The starting design is a nanobody that lies against a largely helical face of a DUF721 domain-containing protein from Bacteroidales.

Target sequence: MRRQNTESIGAVITQFLREQGLEKPFLEHKVVEAWPRLLGTTVAHYTGKMEVRNGVLYVQIRSAALRSELFLCRFKLVEKLNAEVGAEVLTDIRLL

Starting nanobody: EVQLVESGGGLVQAGGSLRLSCVASGITLSKIANAWYRQPPGNERDWVATIIGLLPLYADSVKGRFTVSRDNAKNTLYLQMNSLEPEDTATYYCWDLGSKIWGQGTLVTVSS

A model of the two together, with the target as the first chain:
């Protein structure tokens, strides 16, 4: 028997978010949640405020050396974060 | 007293493999960021691979051929290098964010 209600609820939620203009903020939130999941709690400890604006993740990093390392590989990070969310949310990361 | 020591370099034919090790002493390798860099003869030091927290990232020139890993129990950073090409010839250095120190390097020579 097909599980229509489960699949339909998922599709309905996705379509509802899209229709309400909420899909973008929802996906942006998912990106922010993915950061500590991908990088781990030690890196998250050095991570301050995060905000997504116009496809760019702005993230405060409280270690200059870590900021430099993240900058060197920021486009690889974009790739990994988008893959984790399952959507192309980001085009760049700005490290503060 | 605090140092990173790379080993595992040597002469290898193109297409071969090597595994580099970087053992930390006097400190514990940070779980923040650990990296491999390389300096080809007569050139600047280039980025190769980094583990940032749990996430390994690679330069395009080595992606799919090199694998970086960390063994916390052995306080060691590894670089598995497969499908080596002459362009991979360089002195390879490890780097640890927590201590902000570099190793002395290990020479990898890939002959055609």
């Amino acid at each position: 028997m097909r599980r229509q209600n489960t699949e339909s609820i998922g599709a309905v939620i996705t379509q509802f978010l899209r229709e309400q203009g909420l899909e973008k903020p929802f996906l942006e939130h998912k990106v922010v949640e993915a950061w500590p999941r991908l990088l781990g709690t030690t890196v998250a400890h050095y991570t301050g405020k995060m905000e997504v604006r116009n496809g760019v993740l702005y993230v405060q990093i409280r270690s200059a050396a870590l900021r430099s390392e993240l900058f060197l590989c920021r486009f690889k990070l974009v790739e990994k974060l988008n893959a984790e969310v399952g959507a192309e949310v980001l085009t760049d990361i700005r490290l503060l | 007293e605090v140092q990173l020591v790379e080993s595992g370099g040597g002469l290898v034919q193109a297409g071969g493999s090597l595994r580099l090790s970087c053992v930390a002493s006097g400190i514990t390798l940070s779980k923040i960021a650990n990296a491999w860099y390389r300096q080809p003869p007569g050139n600047e030091r280039d980025w190769v691979a980094t583990i940032i927290g749990l996430l390994p990232l690679y330069a395009d020139s080595v992606k799919g051929r090199f694998t970086v890993s960390r063994d916390n129990a052995k306080n060691t950073l590894y670089l598995q290098m497969n499908s080596l090409e002459p362009e991979d010839t360089a002195t390879y250095y490890c780097w640890d964010l927590g201590s902000k120190i570099w190793g002395q390097g290990t020479l990898v020579t890939v002959s055609s």

Both chains are numbered sequentially, without an antibody numbering scheme. All structures are computed, and each effect comes from comparing modelled interfaces rather than from measurement.

In CDR1, Lys31 touches target Thr42, and Ile32 rests on target Thr42, Tyr46 and Leu66. In CDR2, Ile52 meets target Leu39 and Leu70, Leu54 forms a backbone-to-backbone hydrogen bond with target Leu39, and Leu55 and Leu57 reach toward target Lys80. Framework Trp47 contacts target Cys73, and Asp60 forms a salt bridge with target Lys76, which also lies near the binder's like-charged Lys63. In CDR3, Trp95 meets target Glu69, and Leu97 covers target Ala65 and Leu66. Each step alters the baseline, the best design so far.

Step 1, p.Gly53Ala + p.Leu97Phe, is predicted to diminish binding. Gly53 only grazes target Leu39 and Val43, while Leu97 sits against target Ala65 and Leu66. Both substitutions add bulk and may crowd these surfaces, but the variant has no reliable pose to confirm this.

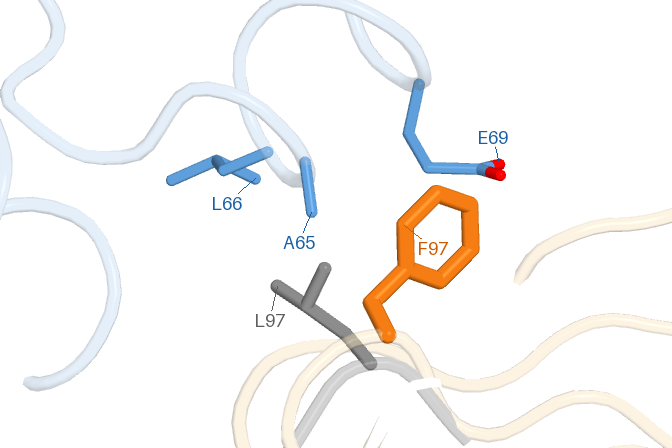
p.Leu97Phe overlaid on the baseline pose near target Ala65, Leu66 and Glu69, with the old side chain gray, the new one orange and target residues blue. The close-ups each come from a single predicted structure, whose polar contacts are dashed; the description keeps to bonds found in a majority of the models.

In step 2, p.Gly53Pro + p.Tyr58Arg + p.Leu97Met, predicted binding is reduced, and the placement becomes uncertain. Proline restricts a backbone that glycine leaves flexible, arginine brings positive charge near target Lys76, and methionine lengthens the side chain facing target Ala65. Any of these could contribute.

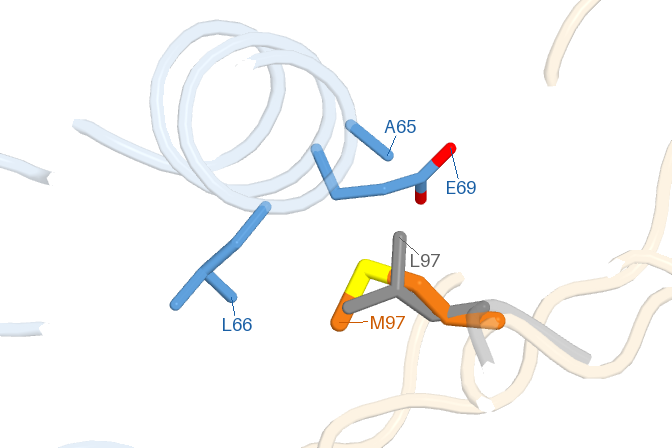
p.Leu97Met beside target Ala65, Leu66 and Glu69.

Step 3, p.Leu55Arg + p.Pro56Ala, underperforms in silico and yields no dependable pose. Leu55 lies against target Leu39 and Lys80, a setting that may disfavor another positive charge. Pro56 hardly contacts the target, but its ring could help shape CDR2.

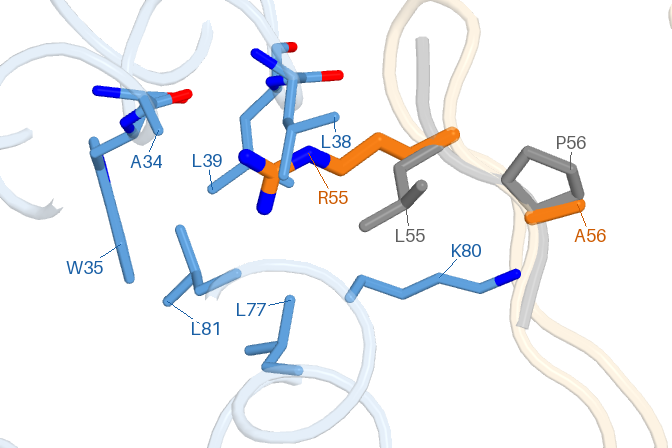
p.Leu55Arg + p.Pro56Ala overlaid on the baseline pose near target Leu38, Leu39 and Lys80.

Step 4, p.Leu57Phe + p.Leu97Ala, is predicted to boost binding greatly and becomes the baseline. Phe57 keeps leucine's partners, target Cys73, Lys76, Leu77 and Lys80, and its broad ring may fit better among their nonpolar portions. Ala97 retains target Ala65 but releases Leu66. Elsewhere, binder Ala33 meets target Glu69, Thr50 hydrogen-bonds to that glutamate, and Trp47 reaches target Leu72. The nanobody appears to settle differently, although neither substitution can be credited alone.

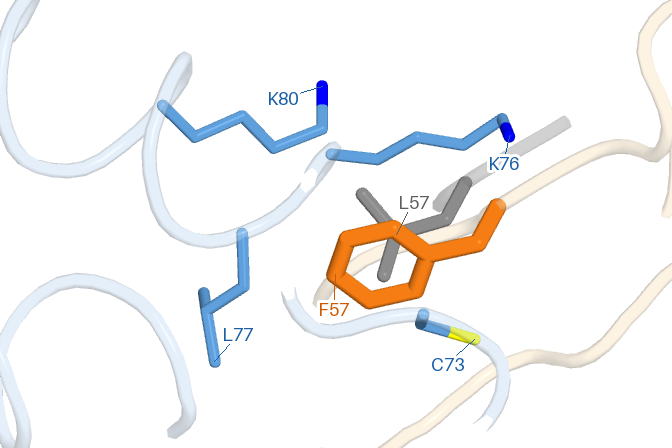
p.Leu57Phe among target Cys73, Lys76, Leu77 and Lys80.

With step 5, p.Pro56Thr + p.Gly98Phe, predicted binding is sharply reduced, and the complex cannot be modelled with confidence. Pro56 merely brushes target Lys80, and Gly98 has no consistent partner, so lost contacts explain little. Altered loop conformations are a possibility.

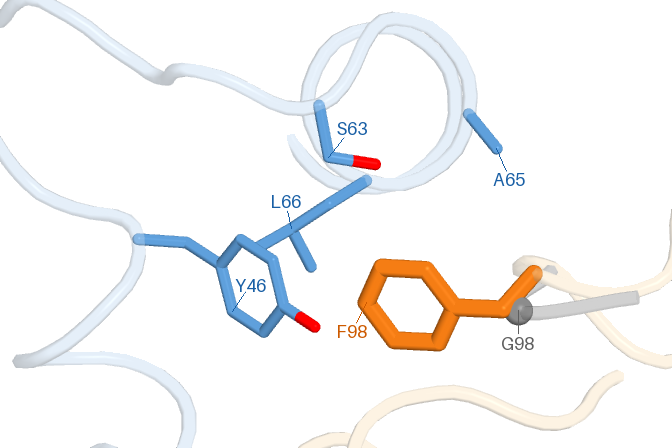
p.Gly98Phe near target Tyr46, Ser63, Ala65 and Leu66.

Step 6, p.Ile32Thr + p.Ile52Met + p.Leu54Phe, underperforms badly in silico, leaving no trustworthy pose. Threonine offers less nonpolar surface to target Tyr46 and Leu66. The other substitutions reshape the side chains lying against target Leu39, so several hydrophobic contacts may be disturbed together.

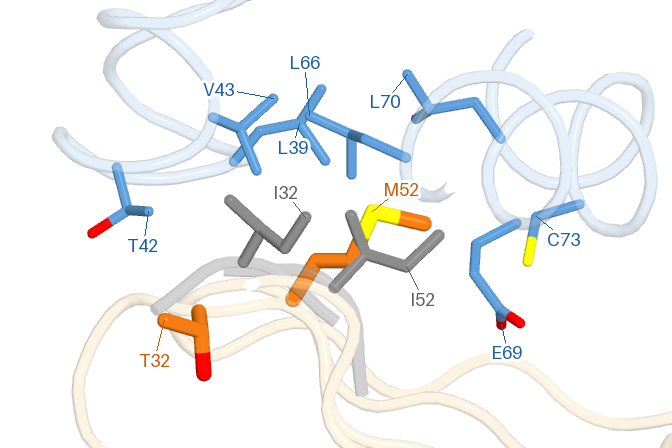
p.Ile52Met and p.Ile32Thr with target Leu39, Thr42, Leu66 and Leu70.

Step 7, p.Ile32Lys + p.Pro56Gln, is predicted to diminish binding strongly, and the docking is unresolved. Lysine puts a charge where isoleucine covers the uncharged target residues Thr42, Tyr46 and Leu66, which would plausibly be costly. Removing the CDR2 proline may also matter.

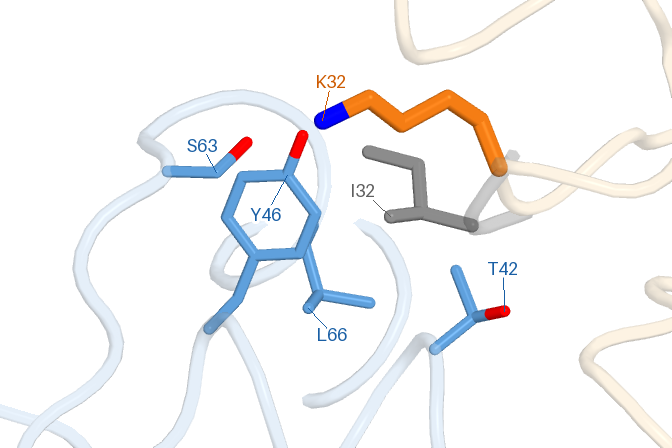
p.Ile32Lys overlaid on the baseline pose near target Thr42, Tyr46 and Leu66.

For step 8, p.Ile32Met + p.Gly53Leu + p.Leu55Arg, predicted binding is greatly reduced, with no convincing pose. Methionine preserves the nonpolar character of binder position 32 but changes its shape. Leucine may crowd target Leu39 and Val43, and arginine replaces a hydrophobic partner of target Leu38 and Leu39.

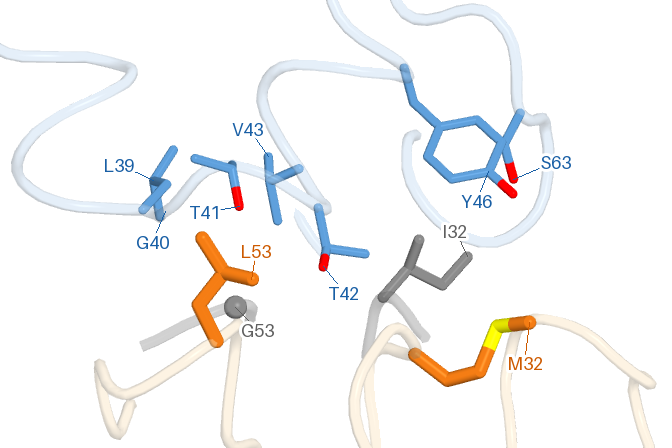
p.Ile32Met and p.Gly53Leu overlaid on the baseline pose near target Leu39, Thr42, Val43 and Tyr46.

Step 9, p.Leu54Ile + p.Ala97Leu, underperforms by a wide margin in silico. Leu54 lies against target Leu39 and Gly40 and makes the backbone hydrogen bond, whereas Ile54 loses these interactions and only skims target Leu38. Branching next to the backbone may hinder the close approach that this bond requires. Leu97, like alanine, contacts target Ala65, so its extra bulk gains no new partner.

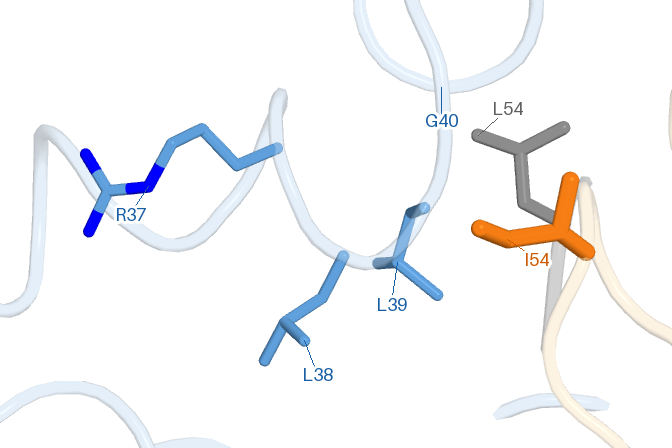
p.Leu54Ile beside target Arg37, Leu38, Leu39 and Gly40.

Step 10, p.Ile52Asn + p.Phe57Leu, is predicted to diminish binding severely and gives no reliable placement. Asparagine brings a polar amide to a largely nonpolar patch formed by target Leu39, Leu70 and Cys73. Leucine withdraws the aromatic ring from between target Lys76 and Lys80. Both changes could loosen the CDR2 packing.

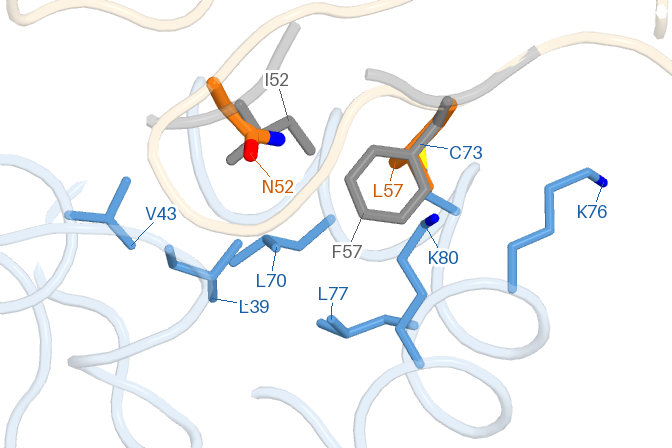
p.Ile52Asn + p.Phe57Leu overlaid on the baseline pose near target Leu39, Leu70, Cys73 and Lys76.

Step 11, p.Ile52Leu + p.Tyr58Gln, outperforms the baseline in silico and is carried forward. Leu52 keeps isoleucine's contacts with target Leu39, Leu70 and Cys73 but not Glu69, while Gln58, like tyrosine, scarcely reaches target Lys76. The patch accepts either aliphatic isomer, but the contacts do not explain the gain.

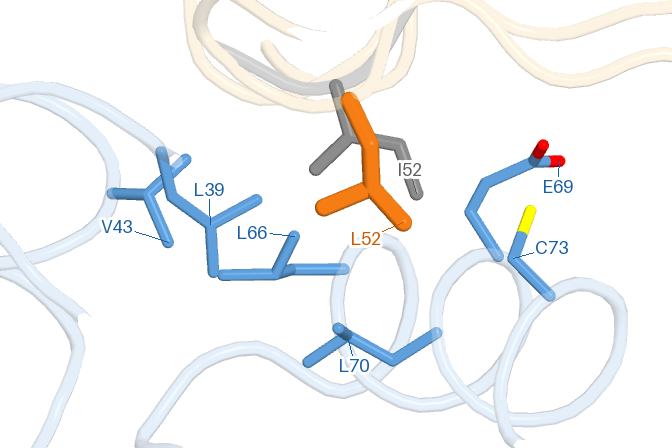
p.Ile52Leu among target Leu39, Glu69, Leu70 and Cys73.

In step 12, p.Thr50His + p.Leu54Met + p.Ala97Gly, predicted binding is improved, and the variant becomes the baseline. His50 keeps the hydrogen bond to target Glu69 and extends to target Cys73, which Leu52 relinquishes. Met54 preserves the backbone bond and the packing on target Leu39 and Gly40. Gly97 only grazes target Ala65, while binder Trp95 gains contact with that residue and with target Glu69. Removing the methyl group may make room for the tryptophan, though the three effects cannot be separated.

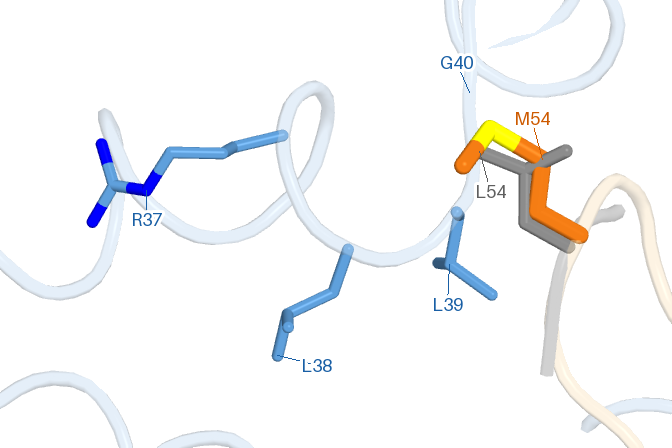
p.Leu54Met beside target Arg37, Leu38, Leu39 and Gly40.

Step 13, p.Ser30Tyr + p.Leu52Trp, underperforms markedly in silico, and its pose is in doubt. Ser30 sits at the rim, just touching target Thr42, while Leu52 now rests on target Glu69 and Leu70. Both replacements are much larger, and the indole in particular may not fit.

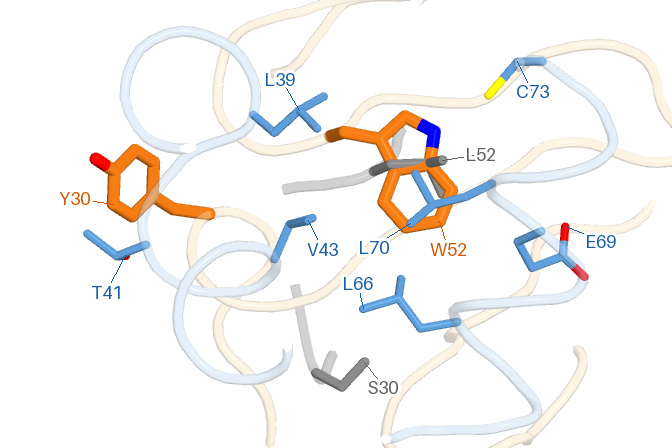
p.Leu52Trp and p.Ser30Tyr with target Leu39, Thr41, Glu69 and Leu70.

Step 14, p.Ala35Asn + p.Leu52Trp, is predicted to diminish binding substantially, again without a credible pose. Asparagine enlarges a side chain that lightly touches target Glu69. The recurrence of Trp52 strengthens the case for crowding near target Leu70, without isolating it.

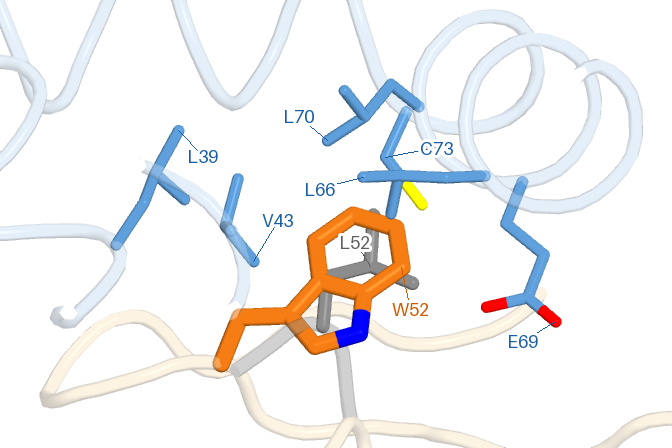
p.Leu52Trp among target Leu39, Leu66, Glu69 and Leu70.

With step 15, p.Ala35Phe + p.Phe57Ile, predicted binding is heavily reduced, and no binding mode is well supported. Phe35 may intrude on target Glu69, while isoleucine probably cannot match the flat surface that Phe57 presents to target Cys73, Lys76, Leu77 and Lys80.

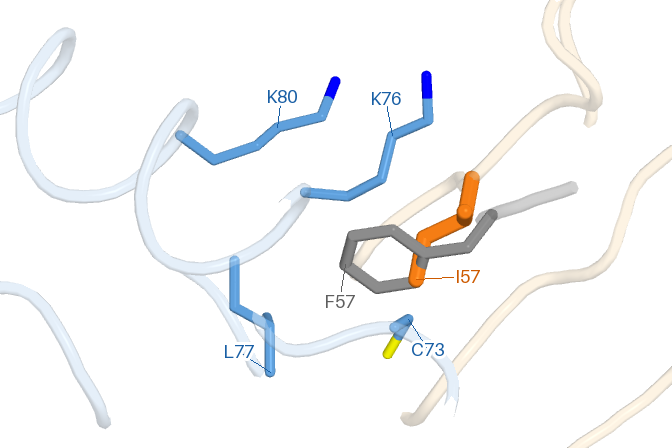
p.Phe57Ile among target Cys73, Lys76, Leu77 and Lys80.

Step 16, p.His50Thr + p.Leu55Ala + p.Phe57Leu, underperforms severely in silico and cannot be placed confidently. All three side chains shrink, from residues that contact target Glu69 and Cys73, the Leu38–Leu39 pair, and the Lys76–Lys80 stretch, respectively. Thr50 and Leu57 both occur in earlier baselines, so the loss may reflect Ala55 or the cumulative removal of packing surface.

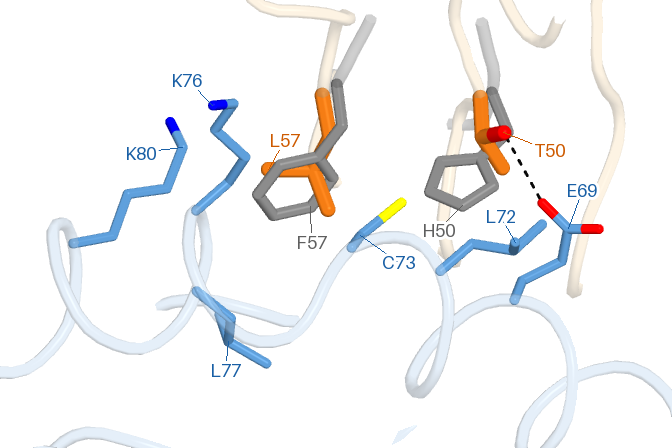
p.Phe57Leu and p.His50Thr with target Glu69, Cys73, Lys76 and Lys80.

The best design overall is that of step 12, which differs from the start by p.Thr50His + p.Ile52Leu + p.Leu54Met + p.Leu57Phe + p.Tyr58Gln + p.Leu97Gly. Its interface is modelled with confidence, and its predicted binding is greatly improved over the starting nanobody.

Final nanobody: EVQLVESGGGLVQAGGSLRLSCVASGITLSKIANAWYRQPPGNERDWVAHILGMLPFQADSVKGRFTVSRDNAKNTLYLQMNSLEPEDTATYYCWDGGSKIWGQGTLVTVSS

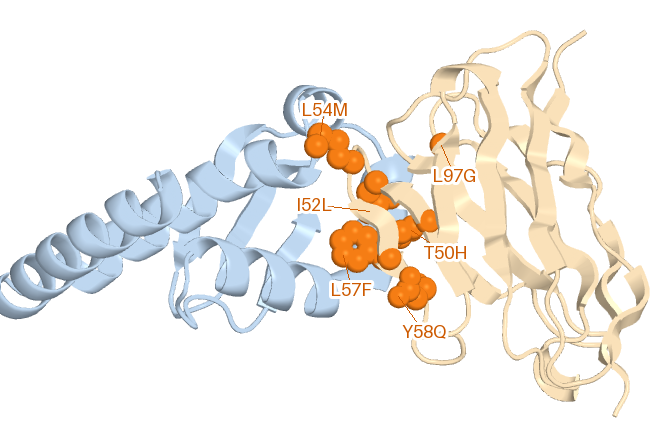
The final complex, with the target pale blue, the binder pale orange and side chains that differ from the start as orange spheres.

For this target, the predictions favor a largely hydrophobic CDR2. They favor phenylalanine at binder position 57 against target Cys73, Lys76, Leu77 and Lys80, and leucine at 55 against target Leu38 and Leu39. Position 52 suits a medium, branched aliphatic residue over target Leu70, and position 54 suits methionine or leucine, which preserve the backbone bond to target Leu39. Outside CDR2, the preferred designs keep Ile32 on target Tyr46 and Leu66, Trp47 on target Leu72, and a small residue at 97, with Trp95 covering target Ala65. Polar anchoring comes from binder His50 and Tyr37, which hydrogen-bond to target Glu69, and from the salt bridge between binder Asp60 and target Lys76.

The predictions disfavor polar or charged residues at binder positions 32, 52 and 55, tryptophan at 52, isoleucine at 54, added bulk at 35 or 97, and replacement of Gly53, Pro56 or Phe57. Because every substitution is tested in combination, these preferences are inferences from patterns across variants.